Designing a minibinder against a staphylococcal BRO-N domain-containing protein

A tyrosine on one of the target's helices meets both the third and fourth helices of a 77-residue minibinder, offering a ring to pack against and a hydroxyl for hydrogen bonding. The target is a BRO-N domain-containing protein from Staphylococcus.

Target sequence: MIKQIFNDKEIRFIEKEDEYWAVAGDVAKVLGYSHTPHMTRLLDESEKAVHNVVTVKGKQNAVIILEIGIYEAIWNSRRDEAQEF

Starting binder: SEEELEEEVDRTVDKVENMSDEELDALLKRLGVSRRKRRRIAWAKRMIRAGLFSPAITALAITAFRLLVTRRLARLQ

In silico complex, binder last:
């Protein structure tokens, strides 16, 4: 598990089946979503999965998204601004 | 080798800043990226160049691109 910090927000990246994935909740926080499913519901099913992530509290299931799906999430988070370009 | 892959990744990522939209599309097509995702990536590059992303979103986009390039170049061996 790879951890990256973006302006005091941590994103956990996971290598799974020869792909890089990010923990969806971490991405949602960076993008400003108040509720992670609002971000993930807009992504293709092939770009998301459930992964068991080890935390200080123990093992927890978390939604993960493919690194390529991060670009779709960014686009969707800024949809009105994207239409101006 | 892993060192050779990392060097190629670094070189590729460094070149993207100066690529035309056509050059970026050709690279992403060679890496197997779908048309919709290629459009999203090209858009993100334009937003970064225009200074319209926050630092956190800029860093996220760059990190995601580096990870994409790393994995996809490894597949082309």
């Amino acid at each position: 598990m790879i951890k990256q910090i973006f302006n005091d927000k941590e994103i956990r990246f996971i290598e799974k089946e020869d792909e890089y994935w990010a923990v969806a909740g971490d991405v949602a926080k960076v993008l400003g979503y108040s509720h992670t499913p609002h971000m993930t519901r807009l992504l293709d099913e092939s770009e998301k999965a459930v992964h068991n992530v080890v935390t200080v509290k123990g093992k927890q299931n978390a939604v993960i998204i493919l690194e390529i799906g991060i670009y779709e999430a960014i686009w969707n988070s800024r949809r009105d601004e994207a239409q101006e370009f | 080798s892993e060192e050779e892959l990392e060097e190629e990744v670094d070189r590729t990522v460094d070149k993207v800043e100066n690529m035309s939209d056509e050059e970026l599309d050709a690279l992403l097509k060679r890496l197997g990226v779908s048309r919709r995702k290629r459009r999203r990536i090209a858009w993100a590059k334009r937003m970064i160049r225009a200074g319209l992303f926050s630092p956190a979103i800029t860093a996220l986009a760059i990190t995601a691109f580096r990870l994409l390039v790393t994995r996809r170049l490894a597949r082309l061996q």

All structures and effects described here are computed predictions that no experiment has verified. Each variant is built from, and compared with, the reference, meaning the best design so far.

What do K37H and W43F do in binder helix 3?

Result: The pair is predicted to improve binding and enters the reference. His37 hydrogen-bonds to target Glu47, replacing the lysine's salt bridges to Glu47 and Glu72. The smaller ring of Phe43 keeps target Trp75, Arg78 and Ala82 but loses Ile74. These contacts do not readily explain the gain, and neither substitution can be credited alone.

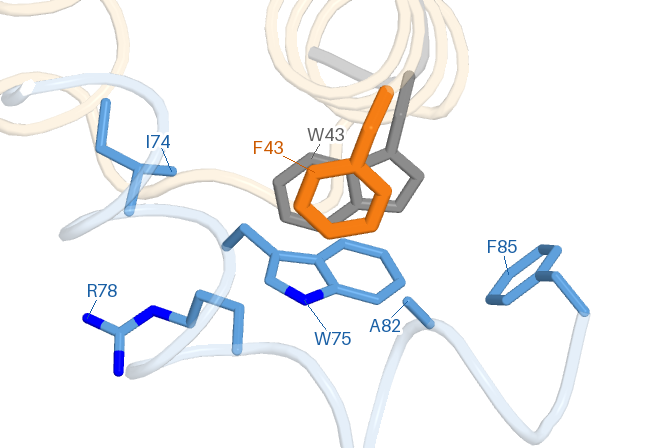
W43F beside target Trp75, Arg78 and Ala82, with the old side chain gray, the new one orange and target residues blue. Throughout, dashed lines are the polar contacts of just the one model drawn; the description keeps to bonds found in a majority of the models.

How do F43M and R75Y fare?

Result: This variant comes out far behind in the prediction. Of the ring's target partners, Met43 retains only Trp75. In helix 4, Tyr75 finds no lasting partner, whereas arginine pairs with target Asp18 and Glu19. Lost packing and lost charge pairing may both contribute.

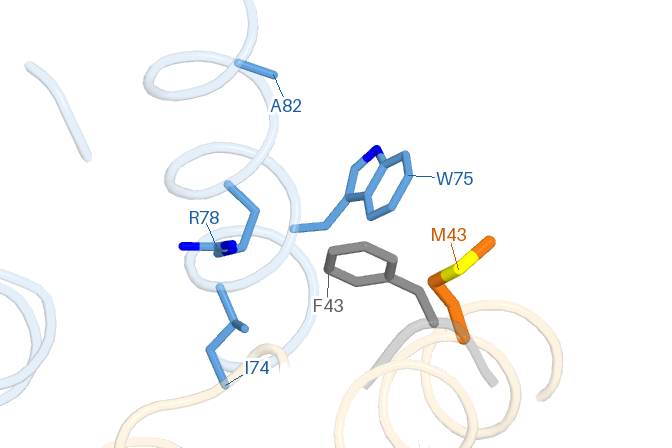
F43M with target Ile74, Trp75, Arg78 and Ala82.

What follows from R40V and R71Y?

Result: Together they are predicted to diminish binding sharply. Val40 in helix 3 still rests against target Tyr71, Glu72 and Trp75 but cannot form the salt bridge to Glu72. In helix 4, the new tyrosine trades salt bridges with target Glu15 and Asp18 for a hydrogen bond to Glu19. These acidic patches probably prefer positive partners.

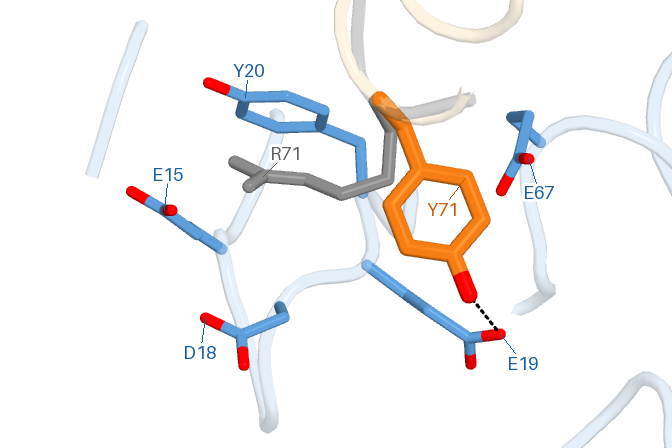
R71Y among target Glu15, Asp18, Glu19 and Tyr20.

What happens with the aspartates of F53D and R71D?

Result: The combination is computed to be unfavorable. In the binder's loop, Asp53 exchanges packing on target Ile74 for a salt bridge to Arg78. Asp71 forfeits the arginine's salt bridges and sits near target Glu67, where like charges probably repel.

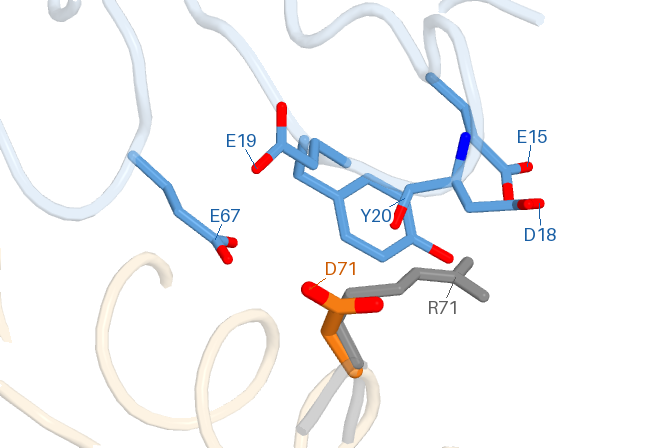
R71D with target Glu15, Asp18 and Glu67.

How does helix 3 respond to R40K and A44W?

Result: The substitutions are predicted to be strongly deleterious. Lys40 preserves the salt bridge to target Glu72 but loses touch with Tyr71, while Trp44 puts a much larger group against that tyrosine. Crowding is plausible, though the two effects cannot be separated.

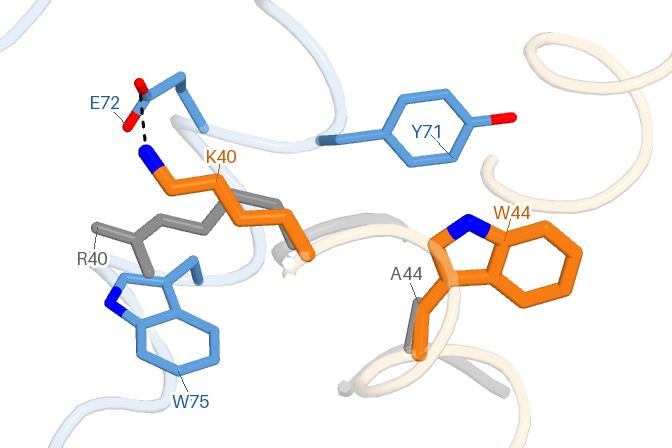
R40K and A44W beside target Tyr71, Glu72 and Trp75.

What does I57D do on its own?

Result: It is predicted to impair binding severely. Ile57, early in binder helix 4, lies against target Leu31, whereas aspartate pairs with target Arg78. The salt bridge apparently cannot repay the cost of putting a charge where a hydrophobic side chain fits.

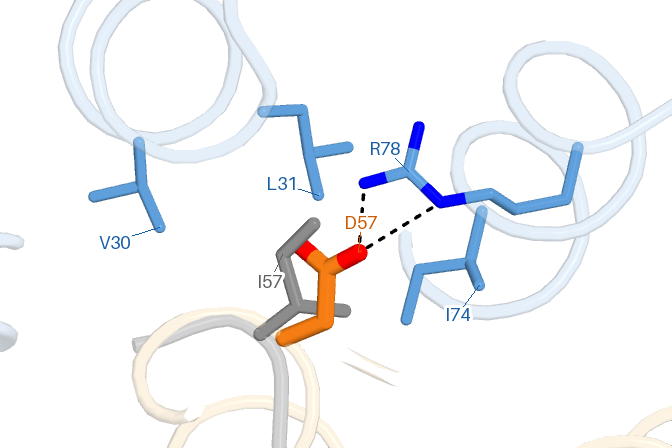
I57D with target Val30, Leu31, Ile74 and Arg78.

Does K45F in helix 3 make a difference?

Result: This variant comes out ahead in the prediction and becomes the reference. Lys45 has no stable contact with the target, and Phe45 only grazes target Tyr71. Binder Val33 gains contact with target Ile68, but the contacts offer no clear explanation.

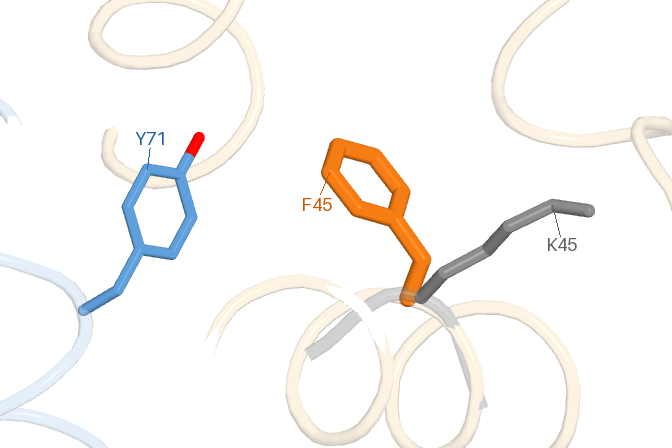
K45F near target Tyr71.

What is the effect of A64W in helix 4?

Result: The substitution is computed to be highly unfavorable. Ala64 touches target Tyr71, and tryptophan additionally reaches Phe13, Ala22, Glu67 and Ile70. Yet binder Thr63 and Leu67 both lose target Phe13, suggesting that the bulky ring disrupts its neighbors' packing.

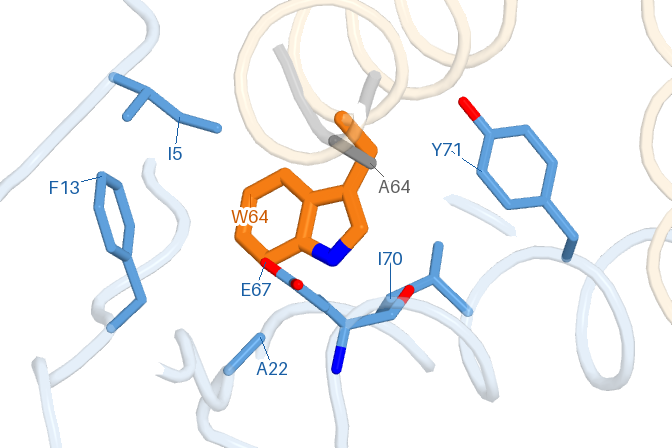
A64W among target Phe13, Ala22, Glu67, Ile70 and Tyr71.

And L67V, one turn further along?

Result: It is predicted to be neutral, so the reference keeps leucine. Valine meets the same target residues, Phe13, Tyr20 and Glu67, so a shorter hydrophobic side chain seems sufficient.

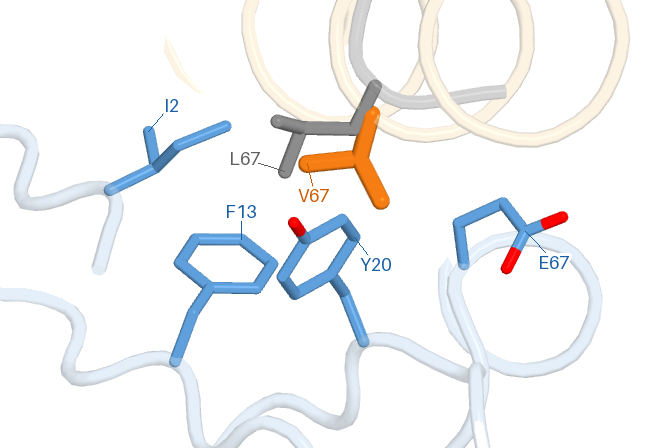
L67V with target Phe13, Tyr20 and Glu67.

What do L52R and F53L do in the loop between helices 3 and 4?

Result: They are predicted to boost binding, and both are carried forward. Leu52 has no persistent partner in the reference, while Arg52 forms a salt bridge with target Glu81 and hydrogen-bonds through its backbone to target Arg78. Leu53 gives up the phenylalanine's contact with target Ile74 and just brushes Arg78. The new charge pair may help, but no variant isolates it.

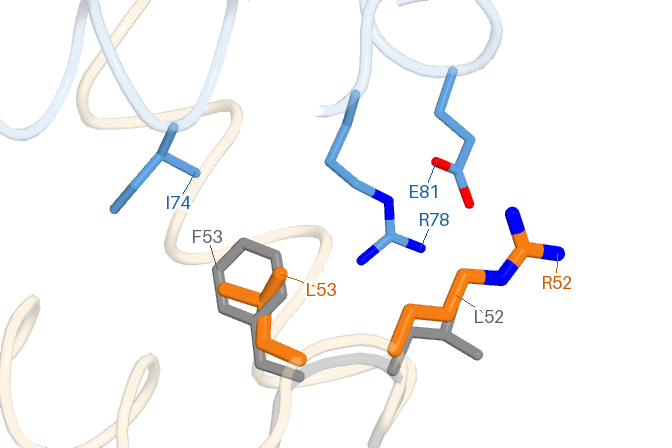
L52R and F53L beside target Ile74, Arg78 and Glu81.

How do T63S and L68P play out in helix 4?

Result: The prediction puts this variant behind. Ser63 keeps target Phe6 and gains a hydrogen bond to Gln4 but loses Phe13. Proline, lacking an amide hydrogen, drops the backbone hydrogen bond from position 68 to target Glu67 and may also strain the helix.

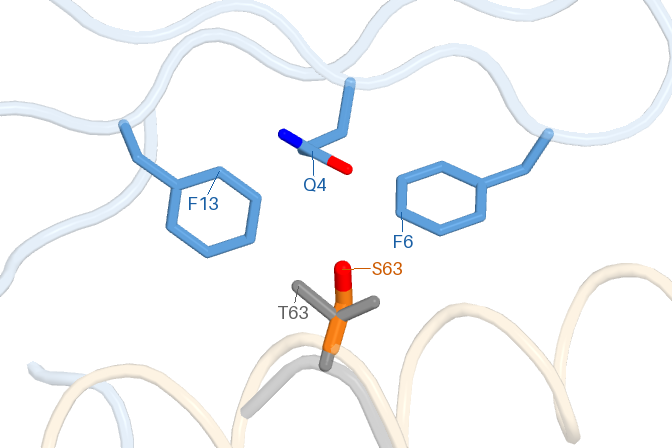
T63S with target Gln4, Phe6 and Phe13.

What does F43L do alone?

Result: It is predicted to diminish binding. In the current reference, Phe43 spans target Trp75, Arg78, Glu81, Ala82 and Phe85, while leucine reaches only Trp75 and Phe85. A flat ring probably covers this surface better than a branched chain.

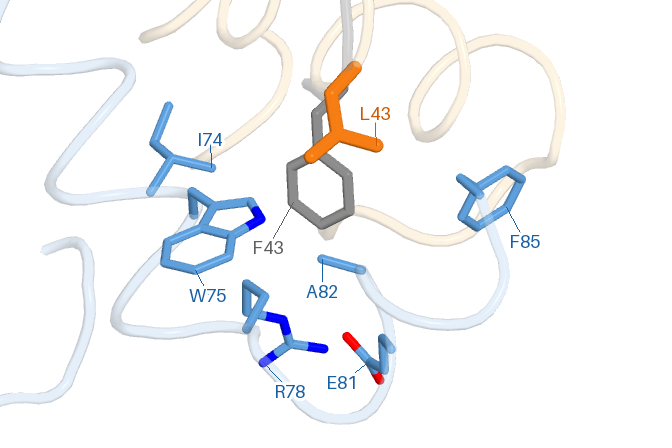
F43L among target Trp75, Arg78, Glu81, Ala82 and Phe85.

What if the ring moves one position, through A42F and F43I?

Result: The move is computed to be unfavorable. Phe42 loses the alanine's contact with target Phe85 and settles on nothing else, while Ile43 keeps only target Ala82 and Phe85. A ring next door does not appear to replace one at 43.

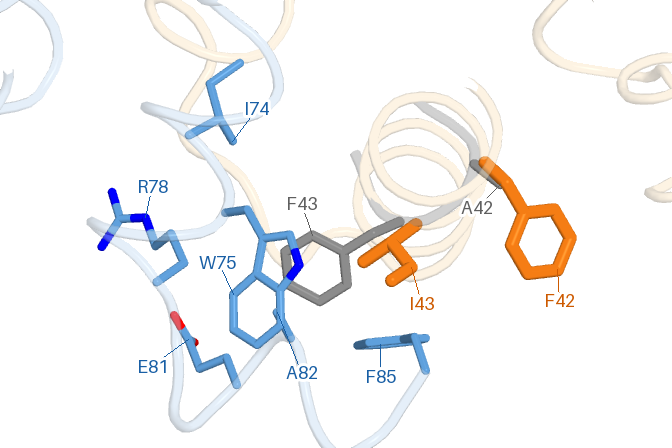
A42F and F43I with target Trp75, Ala82 and Phe85.

How do A59D and L68Y affect helix 4?

Result: Predicted binding is essentially unchanged, and the reference stands. Asp59 lies against target Phe6 as alanine does, and Tyr68 retains the leucine's packing and backbone hydrogen bond with target Glu67. Those contacts seem to depend little on these side chains.

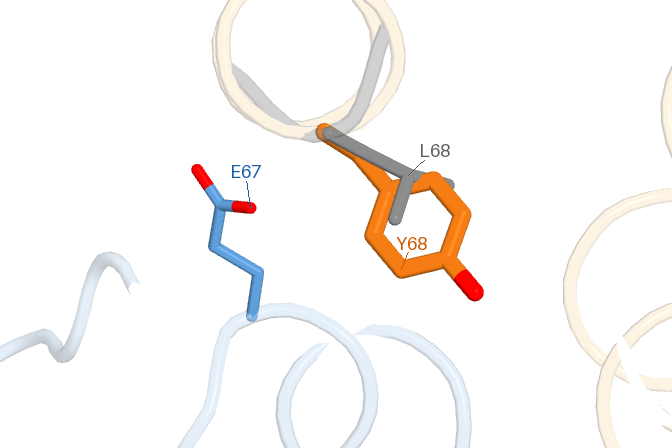
L68Y beside target Glu67.

What comes of A64F together with R71T?

Result: This pair is predicted to be deleterious. Phe64 reaches beyond the alanine's footprint to the same target residues as the earlier tryptophan. Thr71 only skims target Asp18 and Tyr20, without the arginine's salt bridges. Added bulk, lost charge or both could be responsible.

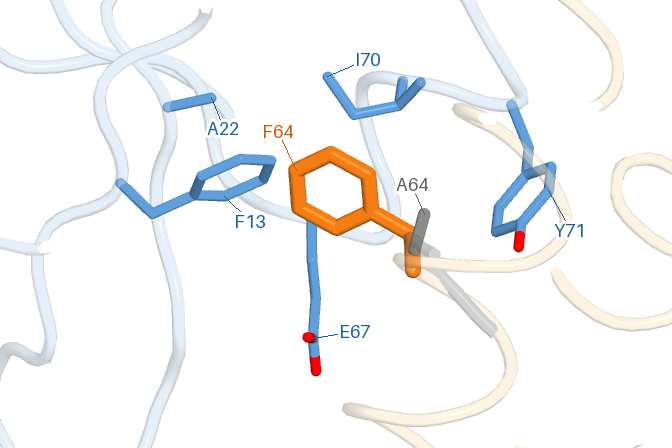
A64F among target Phe13, Ala22, Glu67, Ile70 and Tyr71.

What about A56D and F65I in helix 4?

Result: The variant comes out about level in the prediction and is not adopted. Asp56 stays against target Phe6 and adds a salt bridge to Lys9, with no evident net benefit. Position 65 hydrogen-bonds to target Tyr71 through its backbone, which isoleucine can do as well as phenylalanine.

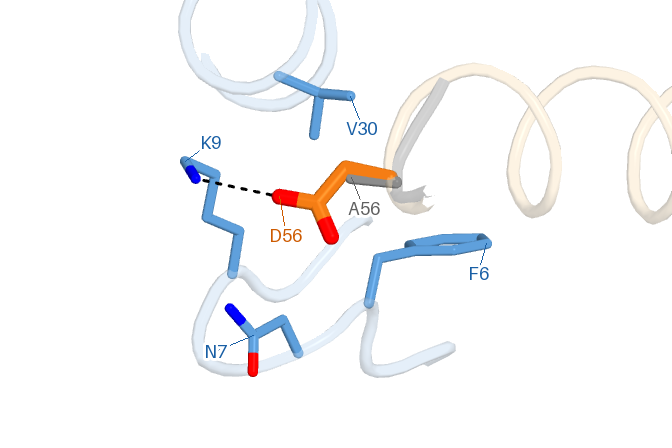
A56D with target Phe6, Asn7 and Lys9.

The best design carries K37H, W43F, K45F, L52R and F53L. It comes out far ahead of the starting binder in the prediction, and its interface is modelled with confidence.

Final binder: SEEELEEEVDRTVDKVENMSDEELDALLKRLGVSRRHRRRIAFAFRMIRAGRLSPAITALAITAFRLLVTRRLARLQ

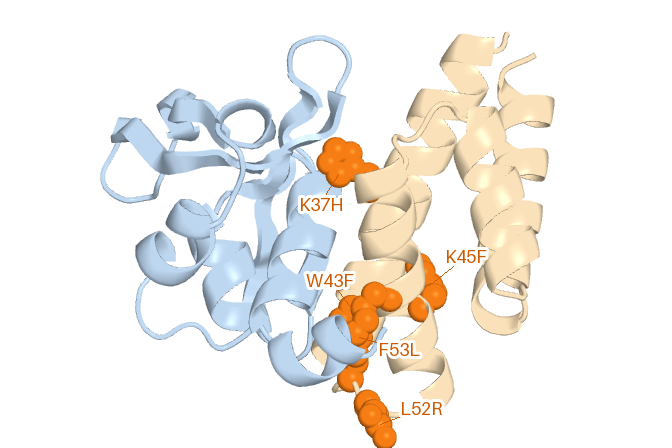
The final complex, with the target pale blue, the binder pale orange and side chains that differ from the start as orange spheres.

Against this target, the predictions favor two helices that cover hydrophobic surface and present arginines to the acidic residues around it. Single substitutions give the clearest guidance for the binder: phenylalanine at 43 against target Trp75 and Phe85, hydrophobic isoleucine at 57 against target Leu31, and small alanine at 64 beside target Tyr71. Phenylalanine at 45 is also favored, for unclear reasons.

Paired substitutions suggest, less firmly, keeping binder Arg40 opposite target Glu72, binder Arg71 and Arg75 by target Glu15, Asp18 and Glu19, and binder Arg52 near target Glu81. Binder positions 56, 59, 65 and 67 tolerate the replacements tried, and 68 accepts tyrosine. The predictions disfavor nonaromatic side chains at 43, aspartate at 57 and large rings at 64, and possibly tryptophan at 44 and proline at 68.